# Designing a minibinder against a Vibrionaceae cyclic nucleotide-binding domain-containing protein

The starting design is a 72-residue minibinder with two helices. The first runs across the target's strands and onto its helices, while the second lies along a long target helix.

Target sequence: MPNSKFNQLINRYFSDNDRKLSLIAGTVVLEQGEHNDRLYYVVSGELEGYFTKGGDLQTKVFSASEGAFIGVHSFFSETWIASSTVVAKSDTQLAWIDRTIQAFKPEIYGPLTAQFTPVIVNELSRRQRRATEEAVAKEQALQKLHTAEQMTTLGQLAAGIAHELNNAIGVVS

Starting design: SKEELEEELREQKVQKDLLLFEMRDIFKNLIKQTKNPKKIREFRKEYEKFKKETKEAFNKQIERLEKKIEEL

Modelled complex:
Amino acid sequence: MPNSKFNQLINRYFSDNDRKLSLIAGTVVLEQGEHNDRLYYVVSGELEGYFTKGGDLQTKVFSASEGAFIGVHSFFSETWIASSTVVAKSDTQLAWIDRTIQAFKPEIYGPLTAQFTPVIVNELSRRQRRATEEAVAKEQALQKLHTAEQMTTLGQLAAGIAHELNNAIGVVS
Amino acid sequence: SKEELEEELREQKVQKDLLLFEMRDIFKNLIKQTKNPKKIREFRKEYEKFKKETKEAFNKQIERLEKKIEEL
Repeated sequence: MPNSKFNQLINRYFSDNDRKLSLIAGTVVLEQGEHNDRLYYVVSGELEGYFTKGGDLQTKVFSASEGAFIGVHSFFSETWIASSTVVAKSDTQLAWIDRTIQAFKPEIYGPLTAQFTPVIVNELSRRQRRATEEAVAKEQALQKLHTAEQMTTLGQLAAGIAHELNNAIGVVS
Repeated sequence: SKEELEEELREQKVQKDLLLFEMRDIFKNLIKQTKNPKKIREFRKEYEKFKKETKEAFNKQIERLEKKIEEL
């Protein structure tokens, strides 16, 4: 959840109606390896990020919703090259700034990167926590499924053993 | 299934590597833009702490997945 410092930053940098973007589901916002000079703030909607290395399978590397940022790496590394492909998964509203943005009162609040450092750290931390939390949840679900399969298999084996014993008793008699 | 665990393992490794790459690039540029030696030391200290925490979190999950796959 953003705090009041985040709300101030959003109001300062992401409130200009001329720097907003409305997307329908399926729209590609960023393409991995292509130019990007915008930092996006997610006003509403759902997006997913994907990464492909060489001929490898495309991998989902993050999800984003209201309050998240898109383009953090390309913008703050100043490489201006998107590190992942980002796709809107629902109808989505974004606000943006680009590389021409001027720092708000830099004599008081410092340069742009200093003002955005809490945003950068929070976004990287959120991605780490979400990725590891999702892995734990998937593991627990797989364990529950595996346990259910083992109980079913044991039930089938027990029924088969009972059947074989009944057949053996009938033959002996 | 084993295939599902192996895919999750692959995804965790990719997510780890990409996040560490992005983090290094970002902090390298933040440090490059900073003139104050005290602030540079603070950024490096925060970067190393965050890098260590990220590696530990992902490695813990990767090791758990590897162990479960071996058990199958």

Nothing here was measured: all structures and effects on binding are a model's predictions. Every mutation is in the binder, and each candidate is built on and compared with the best design so far.

## 1. D25E and T34S

Binder Asp25 hydrogen-bonds to target His73 and rests against Ser77, while loop residue Thr34 has no stable partner. What happens when the first is lengthened and the second trimmed?

The candidate is predicted to bind better, and both mutations carry forward. Glu25 keeps the His73 bond but leaves Ser77, and Ser34 stays free. The longer acid may reach histidine more comfortably, though neither mutation is tested alone.

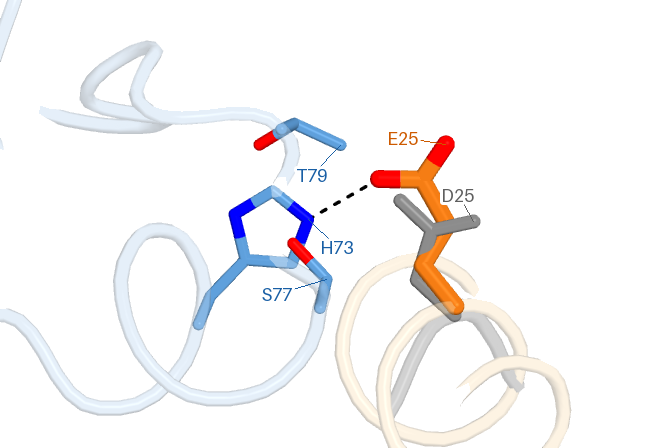
D25E near target His73, Ser77 and Thr79, with the old side chain gray, the new one orange and target residues blue. In every panel, a dashed line is a polar contact in that particular model; the discussion ignores those that don't recur across predictions.

## 2. E11Q and L65I

Binder Glu11 lies against target Thr59, and Leu65 makes no lasting contact. How do a neutral amide and a leucine isomer fare?

Predicted affinity is about the same, so neither is kept. Gln11 retains Thr59 and adds a hydrogen bond to target Lys138, apparently worth little. Ile65 remains unengaged.

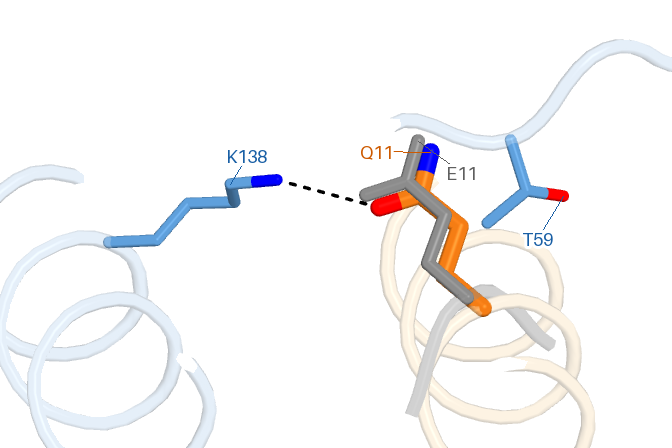
E11Q beside target Thr59 and Lys138.

## 3. F21M and F50Y

Binder Phe21 grazes target His73, and Phe50 sits on Val121 and Ser125. What follows from changing both rings?

The candidate scores level with the best design so far and is set aside. Met21 brushes target His73 and Ser83, and Tyr50 trades Val121 for Leu124. Binder Glu22 loses its salt bridge to target Arg127, so gains and losses may cancel.

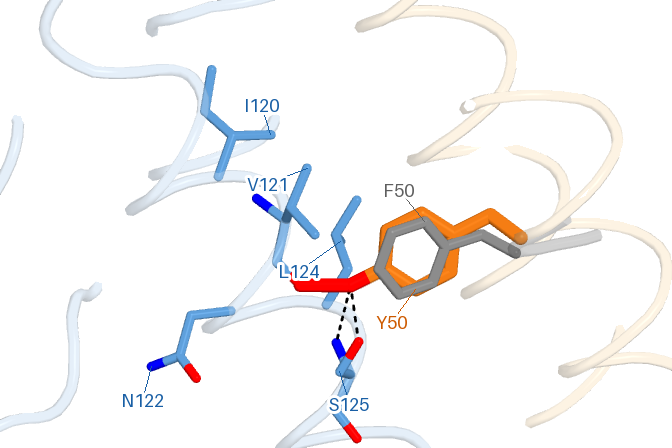
F50Y near target Val121, Leu124 and Ser125.

## 4. V14A and E53V

Binder Val14 nestles against target Phe51 and Thr59, whereas Glu53 hardly reaches Gln128. What do alanine and valine do here?

Predicted affinity is lower, and the pair is dropped. Ala14 loses Phe51, while Val53 stays marginal. Binder Gln15 also loses its hydrogen bond to the target's Lys60 backbone, though Asp17 gains a salt bridge to target Lys53. Poorer hydrophobic cover of the strands is a likely cause.

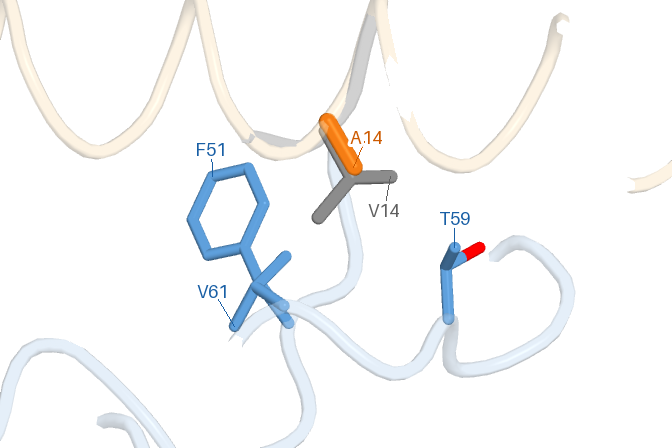
V14A near target Phe51, Thr59 and Val61, with the old binder laid onto the new pose.

## 5. R10F and Q33K

Binder Arg10 and Gln33 hydrogen-bond to target Thr59 and Glu78, respectively. How do a ring and a positive charge compare?

The candidate is predicted to bind about as well and is not adopted. Phe10 exchanges its bond for contact with target Leu57, and Lys33 forms a salt bridge with Glu78. Ion pairs near water often gain little over hydrogen bonds, which may apply here.

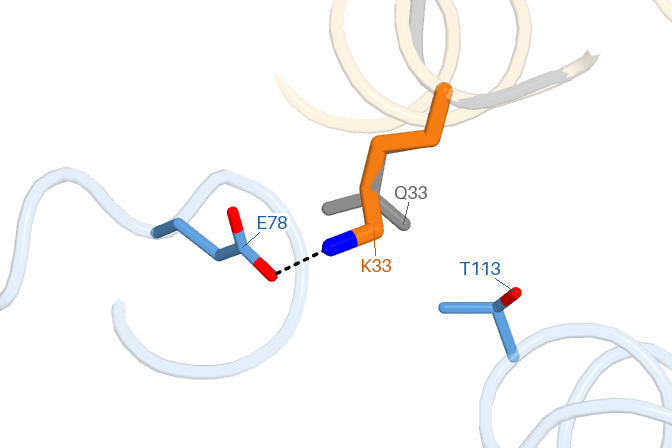
Q33K near target Glu78 and Thr113.

## 6. E8R and K68D

Binder Glu8 touches target Ala135 and pairs with Lys138, while Lys68 leans on Glu139. What if both charges are reversed?

Predicted affinity hardly moves, and the reversals are discarded. Arg8 loses the salt bridge but hydrogen-bonds to Ala135's backbone and reaches Glu139. That may offset placing Asp68 near the similarly charged Glu139.

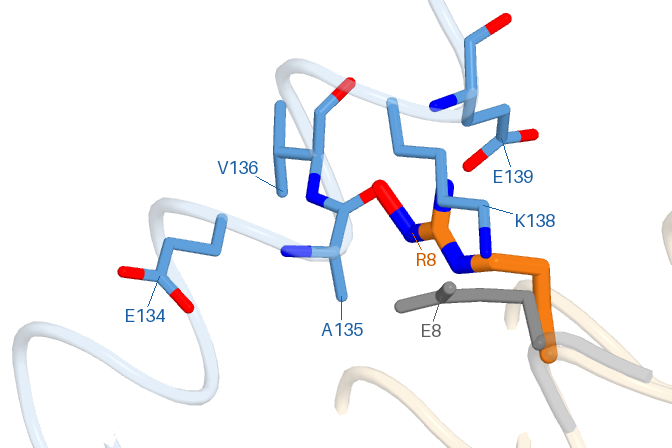
E8R near target Ala135, Lys138 and Glu139.

## 7. E25L and F50W

Binder Glu25 hydrogen-bonds to target His73, and Phe50 contacts Val121 and Ser125. What is the effect of leucine and tryptophan?

This candidate scores below the best design so far and goes no further. Leu25 touches His73 but cannot hydrogen-bond to it. Trp50 trades Val121 for Leu124 and bonds to Ser125. The Glu22 salt bridge to target Arg127 disappears, as in the neutral Tyr50 candidate, so the missing His73 bond or tryptophan's bulk is the likelier cost.

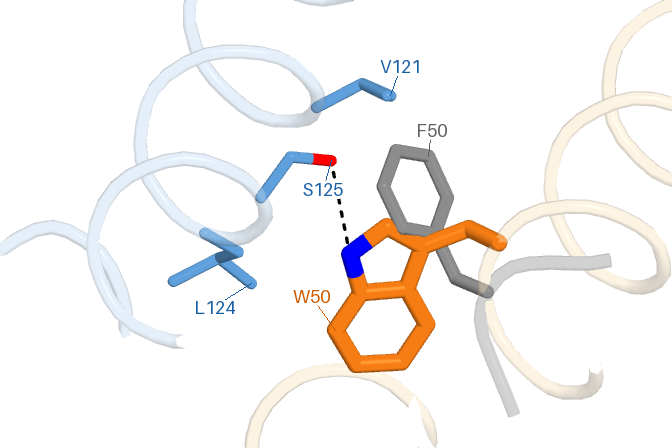
F50W near target Val121, Leu124 and Ser125.

## 8. Q33K and E53N

Binder Gln33 bonds to target Glu78, and Glu53 skims Gln128. How does the design respond to gaining a lysine and losing an acid?

No real change in binding is predicted, so neither stays. Lys33 again pairs with Glu78, and Asn53 has no regular partner. Glu53 seems dispensable, which points toward V14A as the problem in candidate 4.

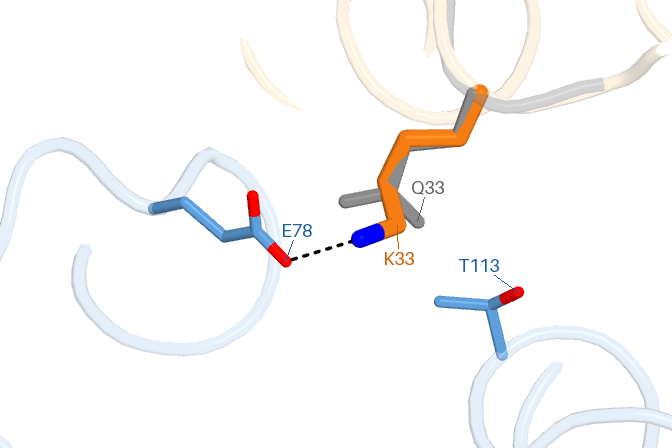
Q33K beside target Glu78 and Thr113.

## 9. F21I and A57L

Binder Phe21 only brushes target His73, as Ala57 does Gln128 and Thr132. What do branched hydrophobic side chains change?

The two designs score alike, and the earlier one stands. Ile21 loses contact and Leu57 remains peripheral, although binder Phe50 gains target Leu124 and Gln128. Both mutated sites probably lie too near the rim to matter much.

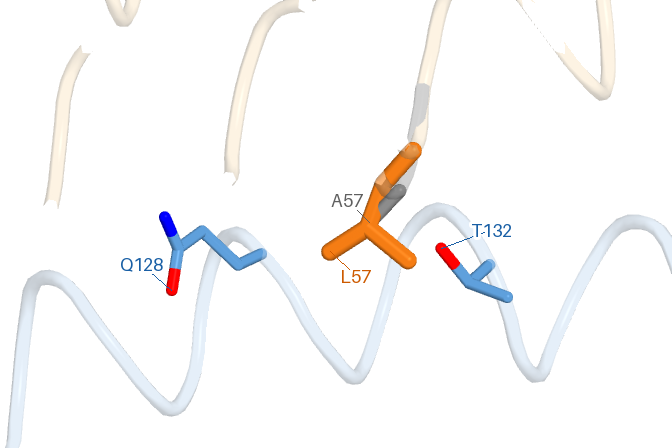
A57L near target Gln128 and Thr132.

## 10. R10F and F43L

Binder Arg10 bonds to target Thr59, and Phe43 lightly touches Thr117. What comes of moving phenylalanine into one site and out of the other?

Predicted affinity holds steady, and both mutations are left behind. Phe10 merely grazes Thr59, and Leu43 is as loosely engaged as its predecessor. Neither original contact appears essential.

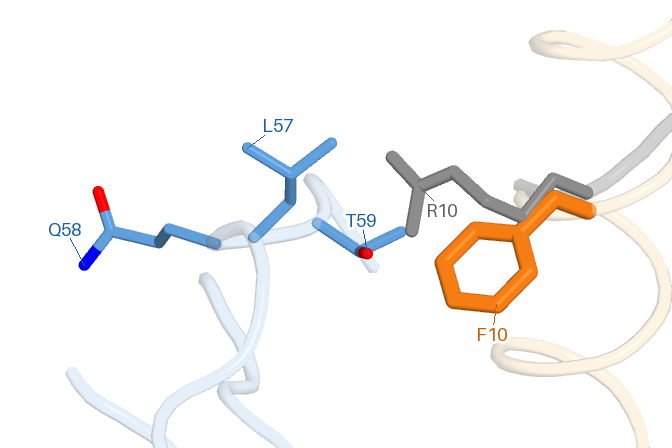
R10F near target Leu57, Gln58 and Thr59.

## 11. S1V and F50L

Binder Ser1 has no consistent contact, while Phe50 rests on target Val121 and Ser125. How do two aliphatic replacements fare?

Predicted affinity is higher, making this the best design so far. Val1 meets target His146, and Leu50 lies on Leu124 and Ser125. Binder Ile26 gains target Leu124, and Phe58 gains Gln128, although Glu22 loses Arg127 and Thr54's hydrogen bond to Gln128 becomes simple packing.

Leucine may let the helices settle together better than an aromatic ring does. However, Tyr50 produces similar shifts without a predicted gain, and Val1 could equally be responsible.

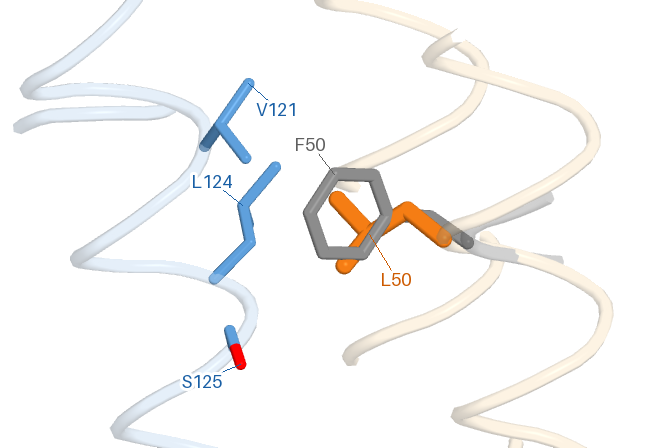
F50L near target Val121, Leu124 and Ser125.

## 12. E22N and F58T

Binder Glu22 contacts target His73 and Ser83, bonding to the serine, while Phe58 covers Gln128, Ala131 and Thr132. What happens when both shrink?

The candidate is predicted to bind worse and is rejected. Asn22 keeps the bond but packs less against Ser83, and Thr58 loses contact altogether. Binder Gln12 also releases the backbone of target Ala131. Removing the ring plausibly uncovers the target helix, though Asn22 may contribute.

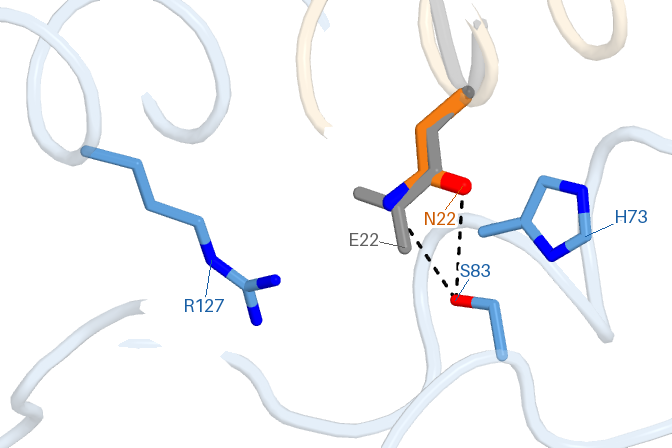
E22N near target His73, Ser83 and Arg127.

## 13. Q33K and L65I

Binder Gln33 bonds to target Glu78, and Leu65 now touches Glu139. What do lysine and isoleucine do in this setting?

The result is a tie in predicted affinity, so neither is retained. Lys33 forms its salt bridge, while Ile65 withdraws from Glu139. With various partners, Q33K has brought no net gain, suggesting glutamine already satisfies Glu78.

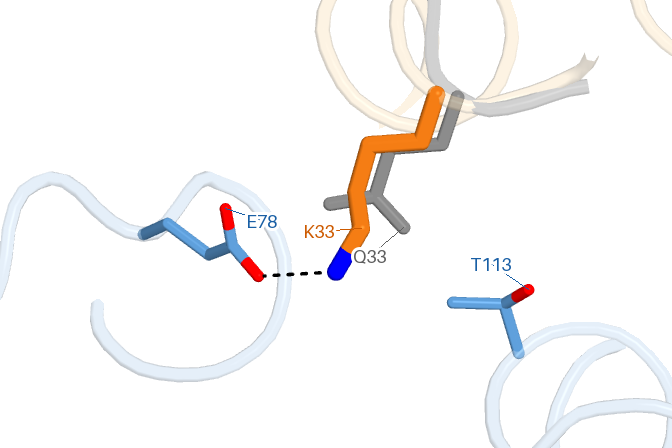
Q33K with target Glu78 and Thr113.

## 14. E11Q and K68S

Binder Glu11 rests on target Thr59, and Lys68 forms a salt bridge with Glu139. What if both charges are removed?

The candidate scores on a par with the best design so far, which stays. Gln11 keeps Thr59, and Ser68 hydrogen-bonds to Glu139, perhaps an adequate substitute. Binder Val1 and Leu72 also reach target Leu142 and His146, respectively.

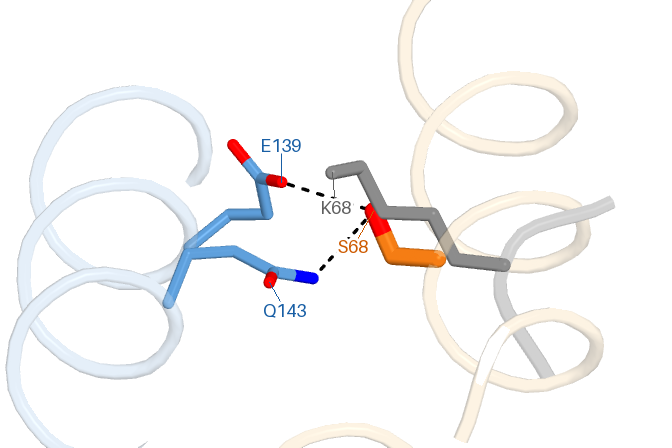
K68S near target Glu139 and Gln143.

## 15. R10H and K68S

Binder Arg10 bonds to target Thr59, while Lys68 pairs with Glu139. How do shorter polar side chains compare?

Predicted binding is essentially unchanged, and the pair is not kept. His10 scarcely reaches Thr59, Ser68 again bonds to Glu139, and binder Leu30 loses target Ile120. Neither positive charge seems necessary.

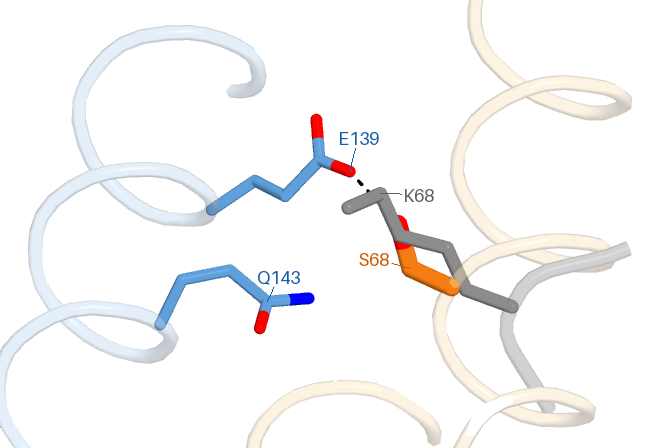
K68S beside target Glu139 and Gln143.

## 16. R10W and E11R

Binder Arg10 and Glu11 both meet target Thr59, by hydrogen bonding and packing, respectively. What follows from adding an indole and reversing a charge?

Predicted affinity stays similar, so neither advances. Trp10 bonds to Thr59 and touches target Lys53 and Leu57, while Arg11 keeps Thr59. Binder Gln15 switches its backbone bond from target Lys60 to Val61, and Glu8 loses its salt bridge to Lys138, possibly cancelling the added packing.

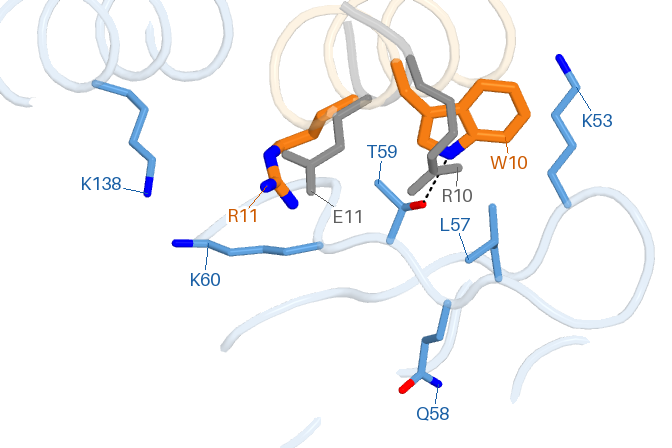
R10W and E11R near target Lys53, Leu57, Thr59 and Lys138.

## 17. E7H and E11Q

Binder Glu7 has no fixed partner, and Glu11 touches target Thr59. What is the effect of replacing both acids?

The candidate scores about the same and is passed over. His7 stays free, and Gln11 adds target Lys60. Binder Glu8 and Val14 lose target Ala135 and Phe51, respectively, so the Phe51 contact alone may not explain candidate 4.

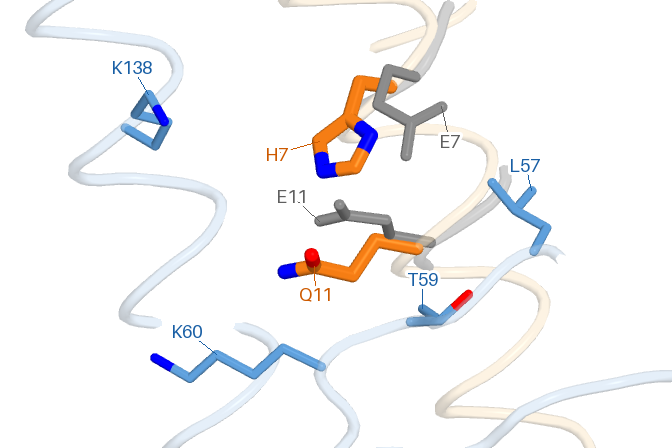
E7H and E11Q near target Leu57, Thr59, Lys60 and Lys138.

## What the target wants

The overall best is candidate 11, carrying S1V, D25E, T34S and F50L. It is predicted to bind far better than the start, with a confidently modelled interface.

Final design: VKEELEEELREQKVQKDLLLFEMREIFKNLIKQSKNPKKIREFRKEYEKLKKETKEAFNKQIERLEKKIEEL

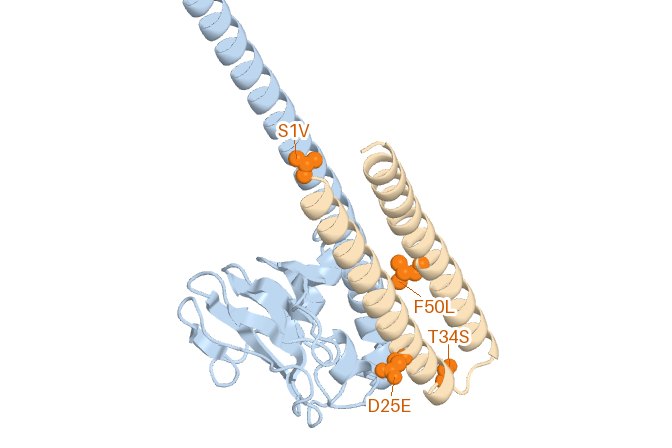
The final complex, with the target pale blue, the binder pale orange and side chains changed from the start as orange spheres.

The predictions favor hydrophobic binder residues along the interface: Val14 and Leu18 on the target's strands around Phe51, and Met23, Ile26, Leu30 and Leu50 around target Ile120 and Leu124. They also favor a large ring at binder position 58 over target Ala131, and valine at position 1 against His146. Near target His73 and Ser83, the preferred binder residues are glutamates at 22 and 25, with a hydrogen bond to each site. These preferences are inferred from paired mutations or from contacts never varied.

Binder positions 10, 11, 21, 33 and 68 tolerate substitution, and extra polar bonds there bring no predicted gain. The combinations to avoid are alanine at 14 with valine at 53, leucine at 25 with tryptophan at 50, and shortening both 22 and 58.